How can a small helical protein cover a surface where tryptophans and aliphatic side chains lie among charged ones? It must shield the oily groups from water while leaving the polar ones either solvated or paired. The target here is a reverse transcriptase zinc-binding domain-containing protein from Paniceae, and the binder is a 76-residue minibinder. All structures and outcomes below are computed, not measured.

Target sequence: MEDIGHIFVSCPRAREVWRRLGILPGMEICTYPWLVGRSLGLPSSTHMDVVLLILWHIWKARNAAIFDKHVMSSADVLRRTTQDMDSWRCRYKRYAEEWDVWRGYIAGCI

Starting binder: NSMRIMLQIMAFFAKQKYLFRPERFSSQDEAVEDAIDAFREAAIKDGVYDKELEKELRELLEKAVREAYEELKRRQ

The two are predicted to dock like this:
């Protein structure tokens, strides 16, 4: 995965998102992105889907800054993440309780 | 444009989901379609959907999921 560290680790907006989540950006994002946030003790069943959604919104924030000249705060990134978690919840109904634990954690970091 | 990087990340996550939890999918095709459905929903909502991007993602997903299947087979 070329440039994943550039977009998701070295970018200041990405670092602020990880800081709010209590995750220190480091080698795990560059080497094993599915391990990001494992130390938080949150449900493993939905972990990869939630991390992917966070990465999606970090990527969208980068695009807004570069192409639309619209700066999005790290709190806005997390808020948009929780909004998408709400609309996506029906995809995870077998894991709804686990999904809600992740959603509550992220909301508390806004 | 960083969209290709995002597509590569999505395919990588689909590979890891299949590798670590293959019982969640009845087939490789189901694993590919699950990731495509997630992309389509997110991309349409955010106004960045493009049929050519979906086609590119599908190709990446098919390769990534096949690699996971082959790795699981080697472990047997």
């Amino acid at each position: 995965m070329e440039d994943i560290g550039h977009i998701f680790v070295s970018c200041p907006r990405a670092r602020e998102v990880w800081r709010r989540l209590g995750i220190l950006p480091g080698m795990e994002i560059c080497t094993y992105p599915w391990l990001v946030g494992r130390s938080l003790g949150l449900p493993s069943s939905t972990h990869m889907d939630v991390v992917l959604l966070i990465l999606w919104h970090i990527w969208k924030a980068r695009n807004a800054a570069i192409f639309d000249k619209h700066v999005m705060s790290s709190a806005d990134v997390l808020r948009r993440t929780t909004q998408d978690m709400d609309s996506w919840r029906c995809r995870y109904k077998r894991y709804a309780e686990e999904w809600d634990v992740w959603r509550g954690y992220i909301a508390g970091c806004i | 444009n960083s969209m290709r990087i995002m597509l590569q990340i999505m395919a990588f996550f689909a590979k890891q989901k299949y590798l670590f939890r293959p019982e969640r999918f009845s087939s490789q095709d189901e694993a590919v379609e699950d990731a495509i459905d997630a992309f389509r929903e997110a991309a349409i909502k955010d106004g960045v959907y493009d049929k050519e991007l979906e086609k590119e993602l599908r190709e990446l997903l098919e390769k990534a999921v096949r690699e996971a299947y082959e790795e699981l087979k080697r472990r047997q």

Each mutant carries one substitution in the binder and is compared with the reference, the best design up to that point.

## Position 21

Q: Could you say whether the binder is predicted to attach better after R21->Y?

A: Yes, far better, and this mutant becomes the reference. The loop arginine only grazes target S44, whereas tyrosine hydrogen-bonds to that residue's backbone. The rigid ring may hold its hydroxyl in place more readily than arginine can position its flexible tip. Elsewhere, binder M10 gains contact with target L52, and binder F39 loses target W56.

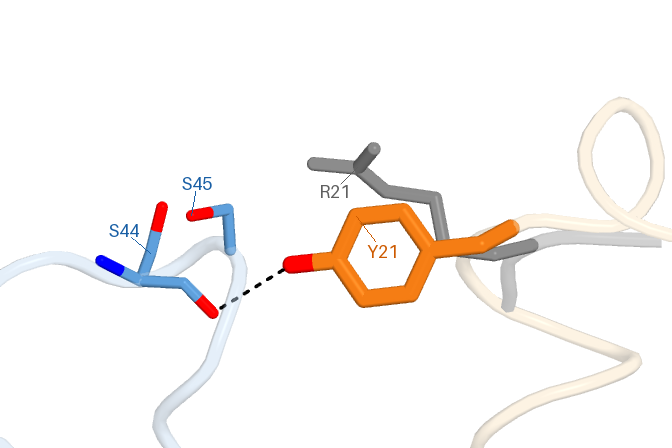
R21->Y beside target S44 and S45, with the old side chain gray, the new one orange and target residues blue. Throughout, dashed lines are the polar contacts of just the one model drawn; a bond that most other predictions lack is treated as absent in the text.

## Position 53

Q: Is my colleague right to expect weaker binding from L53->A?

A: No, predicted binding is stronger, and the substitution is carried forward. Neither side chain at this helix 3 position keeps a steady hold on the target, so the effect is presumably indirect. Binder M6 picks up target L55 and binder F39 regains target W56, perhaps because the helices settle differently around alanine.

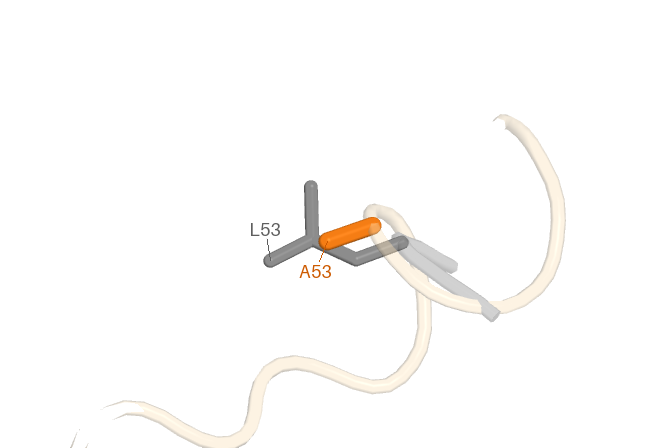
L53->A, with no target residue near enough to draw.

## Position 43

Q: Is A43->D likely to gain or lose affinity?

A: It is predicted to lose a great deal, so alanine stays. This helix 2 residue just brushes target W56. The mutant cannot be placed reliably on the target, leaving its contacts unknown, but a carboxylate may be costly to fit so close to an oily ring.

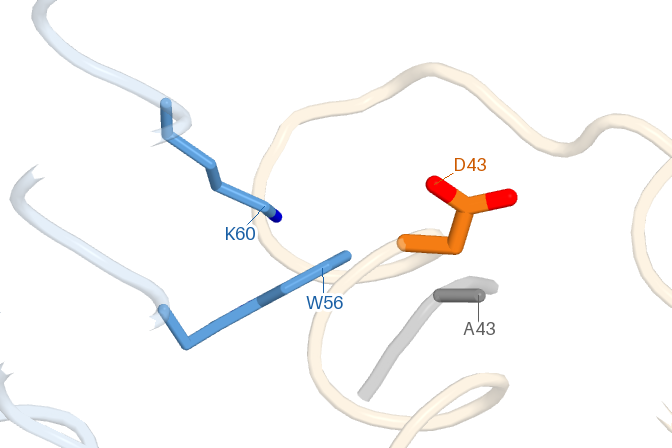
A43->D with target W56 and K60.

## Position 9

Q: Does the modelled binder attach better after I9->Y?

A: No, it attaches less well in the model. Tyrosine keeps this helix 1 position's packing against target I4 and F8, reaches target P33 and hydrogen-bonds to the backbone of target I29. However, binder I5 loses target I7. The larger ring may nudge the helix out of place, at a cost that outweighs its new contacts.

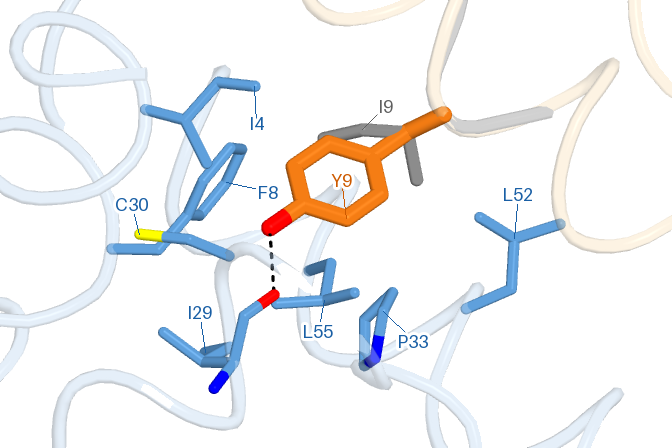
I9->Y among target I4, F8, I29 and P33.

## Position 41

Q: My colleague thinks E41->L binds more poorly than the reference. Is that so?

A: No, computed binding is comparable, and the reference stands. On helix 2, a salt bridge to target R91 gives way to packing against target W88 and R91. Binder D34 and D37 make new polar contacts with that arginine and binder A43 meets target W56, while binder S2 loses its hydrogen bond to target R62. These changes appear to cancel.

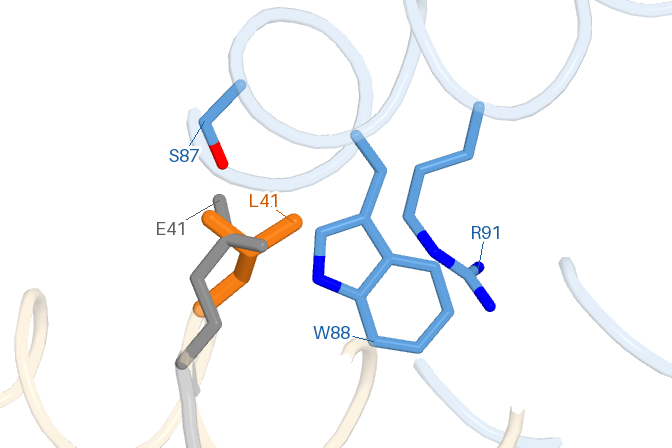
E41->L with target S87, W88 and R91.

## Position 24

Q: Would you expect R24->I to raise or lower affinity?

A: Predicted affinity falls sharply. This loop arginine hydrogen-bonds to the backbone of target S45, and both packs against and hydrogen-bonds to target Y95. Isoleucine, shorter and without a side-chain donor, makes no lasting contact, which probably explains the drop. Binder K17 also slips off target M48.

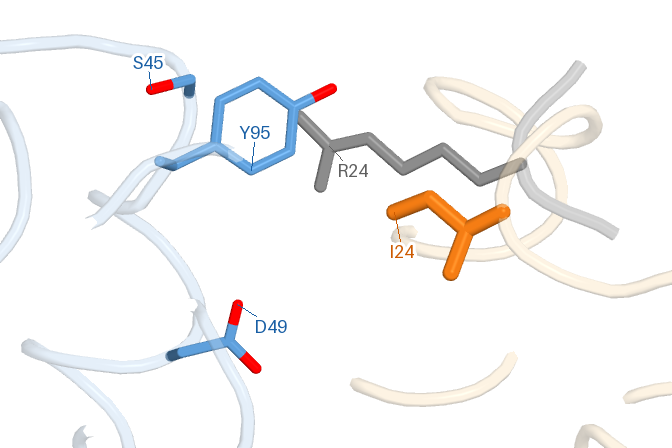
R24->I with target S45, D49 and Y95.

## Position 2

Q: Could you tell me whether S2->E improves attachment?

A: No, modelled attachment is much weaker. Serine, at the start of helix 1, hydrogen-bonds to target W59, R62 and N63. Glutamate keeps the backbone hydrogen bond to W59 and lies against R62 in a salt bridge, but gives up the other bonds. An ion pair seems a poor exchange for the close network around a small hydroxyl.

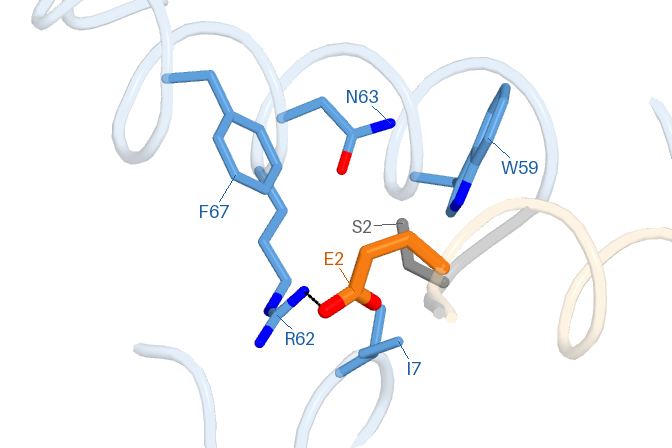
S2->E near target W59, R62 and N63.

## Position 13

Q: Is it true, as my colleague thinks, that F13->Y weakens binding?

A: No, predicted binding is similar, and phenylalanine stays. From helix 1 it nestles among target P33, W34, M48, V51, L52 and L55. Tyrosine trades W34 for target I29, whose backbone it hydrogen-bonds. Binder F12 shifts from target W34 to C30 and T31, binder M6 gains target F8, and binder K17 loses target M48. The rearrangement brings no evident net benefit.

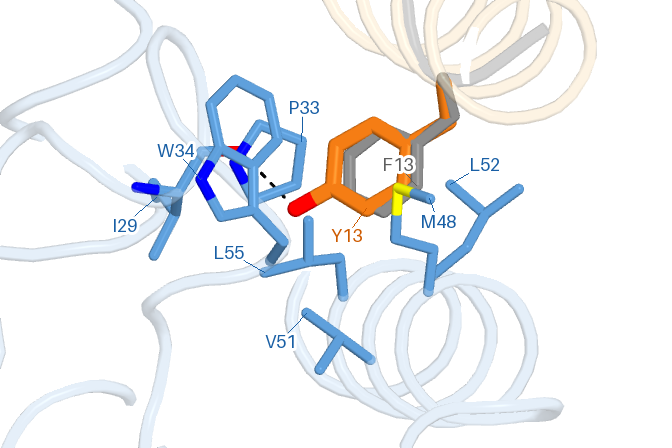
F13->Y among target I29, P33, W34, M48, V51, L52 and L55.

## Position 48

Q: Is V48->I likely to gain or lose affinity?

A: Likely neither; computed affinity holds, and the reference is unchanged. The loop valine rests on target W56, and isoleucine also reaches target W59. The added methylene apparently buries too little surface to matter.

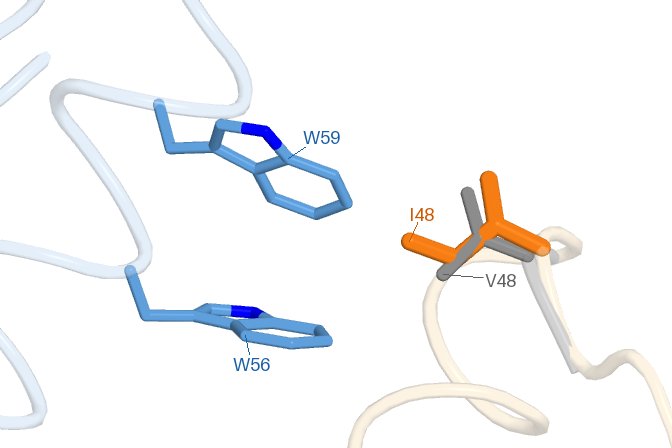
V48->I against target W56 and W59.

## Position 48, methionine

Q: Does the binder attach better after V48->M?

A: No, it is predicted to attach about as before. Methionine keeps target W56 and adds W59, while binder K45 gains a hydrogen bond to target S87. Valine, which is retained, may already supply the packing that counts here.

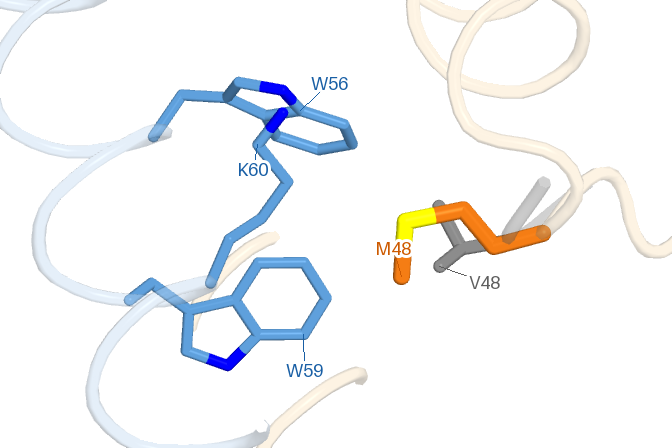
V48->M with target W56, W59 and K60.

## Position 46

Q: My colleague expects D46->W to bind more poorly. What is your opinion?

A: The prediction agrees, by a wide margin. This helix 2 aspartate hydrogen-bonds to target W56 and forms a salt bridge with target K60, although it lies near the like charge of target D84. The mutant yields no trustworthy bound structure. Lost charge pairing and added bulk are both plausible causes.

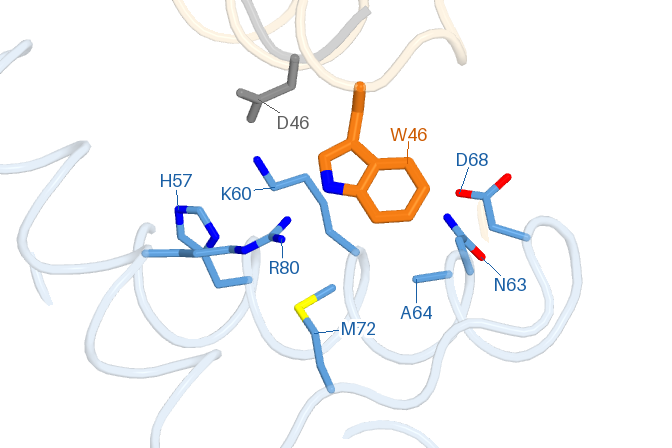
D46->W near target H57, K60, N63 and A64.

## Position 17

Q: How do you assess K17->Y, as a gain or a loss of affinity?

A: A large loss is predicted. Lysine on helix 1 lies along target M48 and pairs its charge with target D49. How the mutant would sit is uncertain, but tyrosine cannot form that salt bridge, which suggests that the positive charge matters.

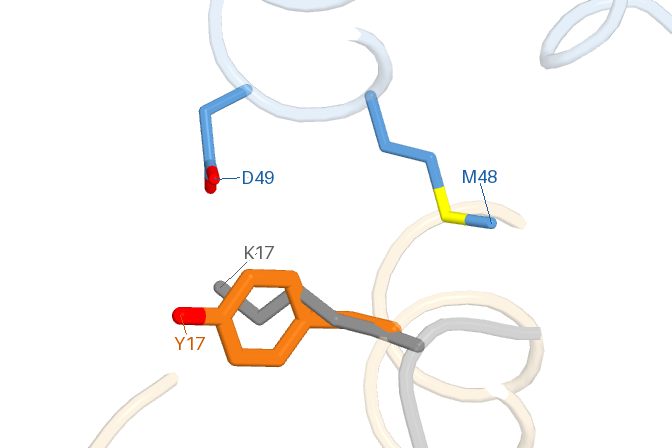
K17->Y, laid onto the earlier design's pose, with target M48 and D49.

## Position 9, valine

Q: Would you kindly say whether I9->V makes the binder attach better?

A: No, modelled attachment is much the same, and isoleucine stays. Valine still touches target I4 but no longer reaches target F8. Taken with the tyrosine mutant, this suggests that the position tolerates a little trimming better than a large ring.

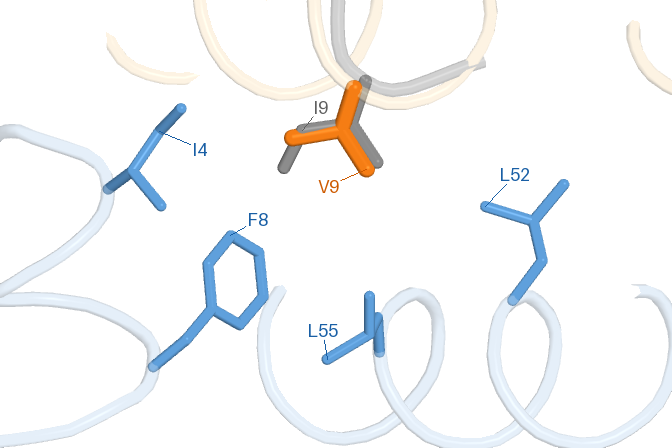
I9->V with target I4, F8, L52 and L55.

## Position 48, leucine

Q: Is my colleague correct that V48->L binds less well than the reference?

A: No, predicted binding is comparable, so valine remains. Leucine extends beyond target W56 to W59 and K60. As with isoleucine and methionine, touching more of the target from this loop brings no clear advantage.

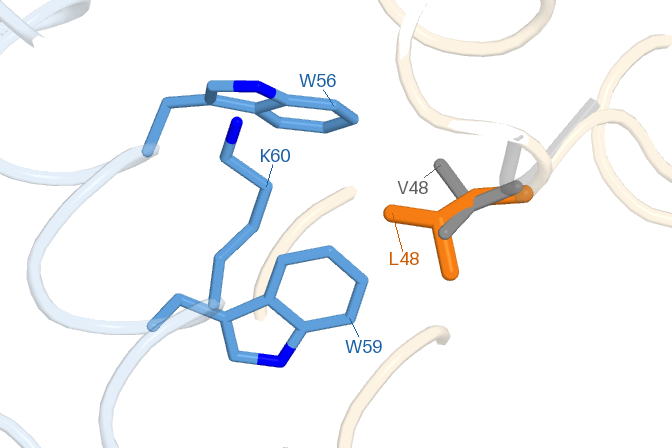
V48->L with target W56, W59 and K60.

## Position 12

Q: Should F12->M be expected to gain or lose affinity?

A: It is predicted to gain, and this mutant becomes the reference. Methionine preserves this helix 1 position's packing on target P33 and W34 and adds target T31, although binder S2 loses its hydrogen bond to target R62. A flexible chain may follow this uneven surface better than a flat ring.

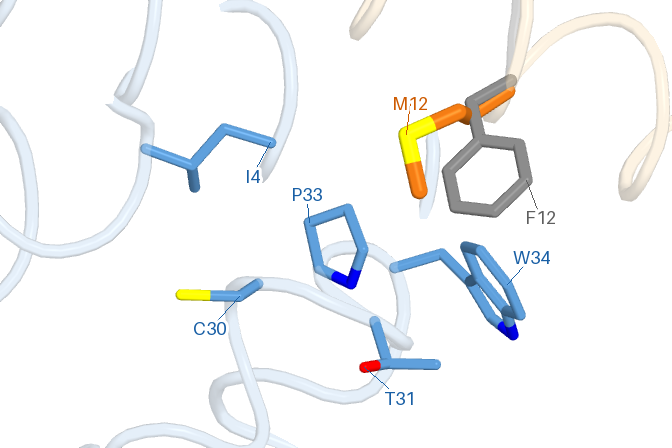
F12->M beside target T31, P33 and W34.

## Position 13, alongside methionine

Q: With binder M12 in place, does F13->Y improve attachment?

A: No, the mutant is predicted to attach less well. Tyrosine now hydrogen-bonds to the backbone of target P33 and loses the contact that phenylalanine makes with target V51. The same substitution is neutral beside binder F12, so the neighbouring residue seems to influence how the hydroxyl is accommodated.

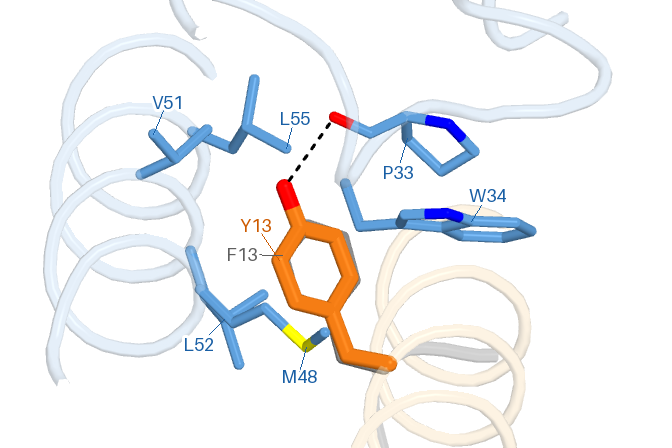
F13->Y among target P33, W34, M48, V51, L52 and L55.

## Position 12, tryptophan

Q: My colleague suspects that M12->W weakens binding. Do you agree?

A: No, computed binding is about level, and methionine is kept. Tryptophan holds on to target P33 and W34 and exchanges target T31 for I4. Since a large ring does about as well as methionine, flexibility cannot be the only way to suit this spot.

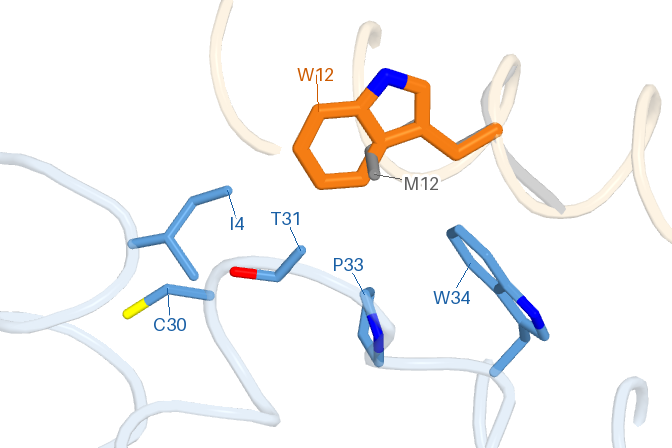
M12->W with target I4, T31, P33 and W34.

## Position 43, tryptophan

Q: Is affinity likely to rise or fall with A43->W?

A: It is predicted to fall. Tryptophan packs against target W56, which alanine hardly reaches, and binder F39 gains target L52 and W88. Yet binder E41 loses its salt bridge to target R91, and binder A42 loses target W88. Bulk here may displace helix 2, and limited room would also fit the aspartate result.

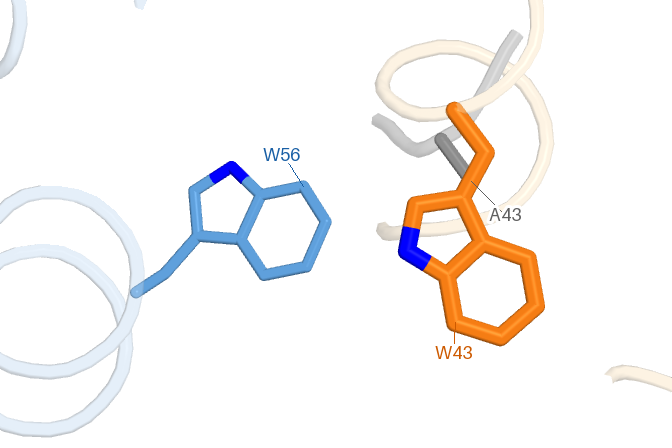
A43->W against target W56.

## Position 13, isoleucine

Q: Could you say whether the binder attaches better after F13->I?

A: No, predicted attachment is about as before, and phenylalanine stays. Isoleucine retains only target W34 and L52 from the ring's broad set of partners, while binder I9 picks up target P33. The contacts do not readily explain why so little changes.

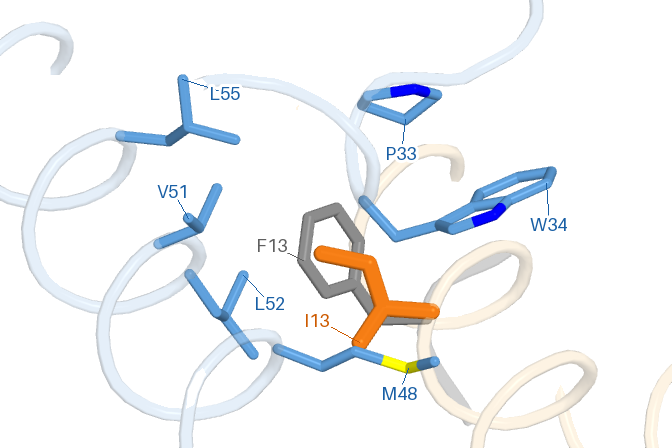
F13->I among target P33, W34, M48, V51, L52 and L55.

## What the target wants

The best design combines R21->Y, L53->A and F12->M. Its interface is modelled with confidence, and it is predicted to bind far better than the start.

Final binder: NSMRIMLQIMAMFAKQKYLFYPERFSSQDEAVEDAIDAFREAAIKDGVYDKEAEKELRELLEKAVREAYEELKRRQ

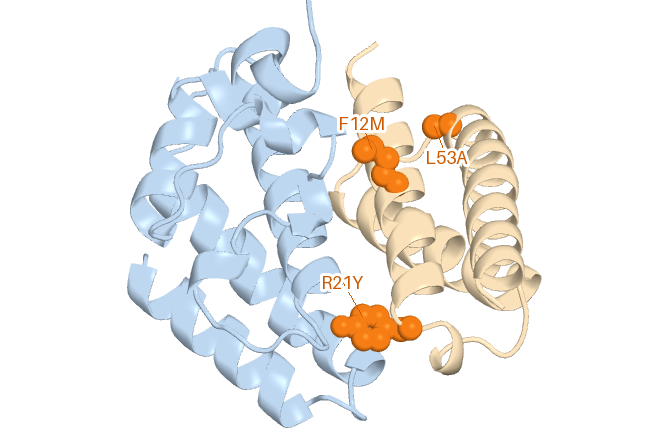
The final complex, with the target pale blue, the binder pale orange and side chains that differ from the start as orange spheres.

The predictions favor a nonpolar face on helix 1, where binder M3, I5, M6, I9, M10, M12 and F13 cover the target's oily surface around I4, F8, P33, W34, L52, W56 and W59. Binder position 9 suits isoleucine or valine, position 12 methionine or tryptophan, and position 13 phenylalanine or isoleucine. Loop position 48 accepts valine, isoleucine, leucine or methionine about equally.

Around that face, they favor specific polar partners: binder S2 for target W59 and N63, binder K17 for target D49, binder Y21 for the backbone of target S44, binder R24 for target S45 and Y95, and binder D46 for target W56 and K60. The salt bridge from binder E41, by contrast, can be traded for packing. Alanine is preferred at binder position 43 and, away from the interface, at 53.

The predictions argue against replacing binder S2 with a long acid, exchanging K17, R24 or D46 for uncharged bulky residues, adding charge or bulk at 43, and placing tyrosine at 9, or at 13 beside M12. A side chain that touches more of this target does not necessarily improve predicted binding.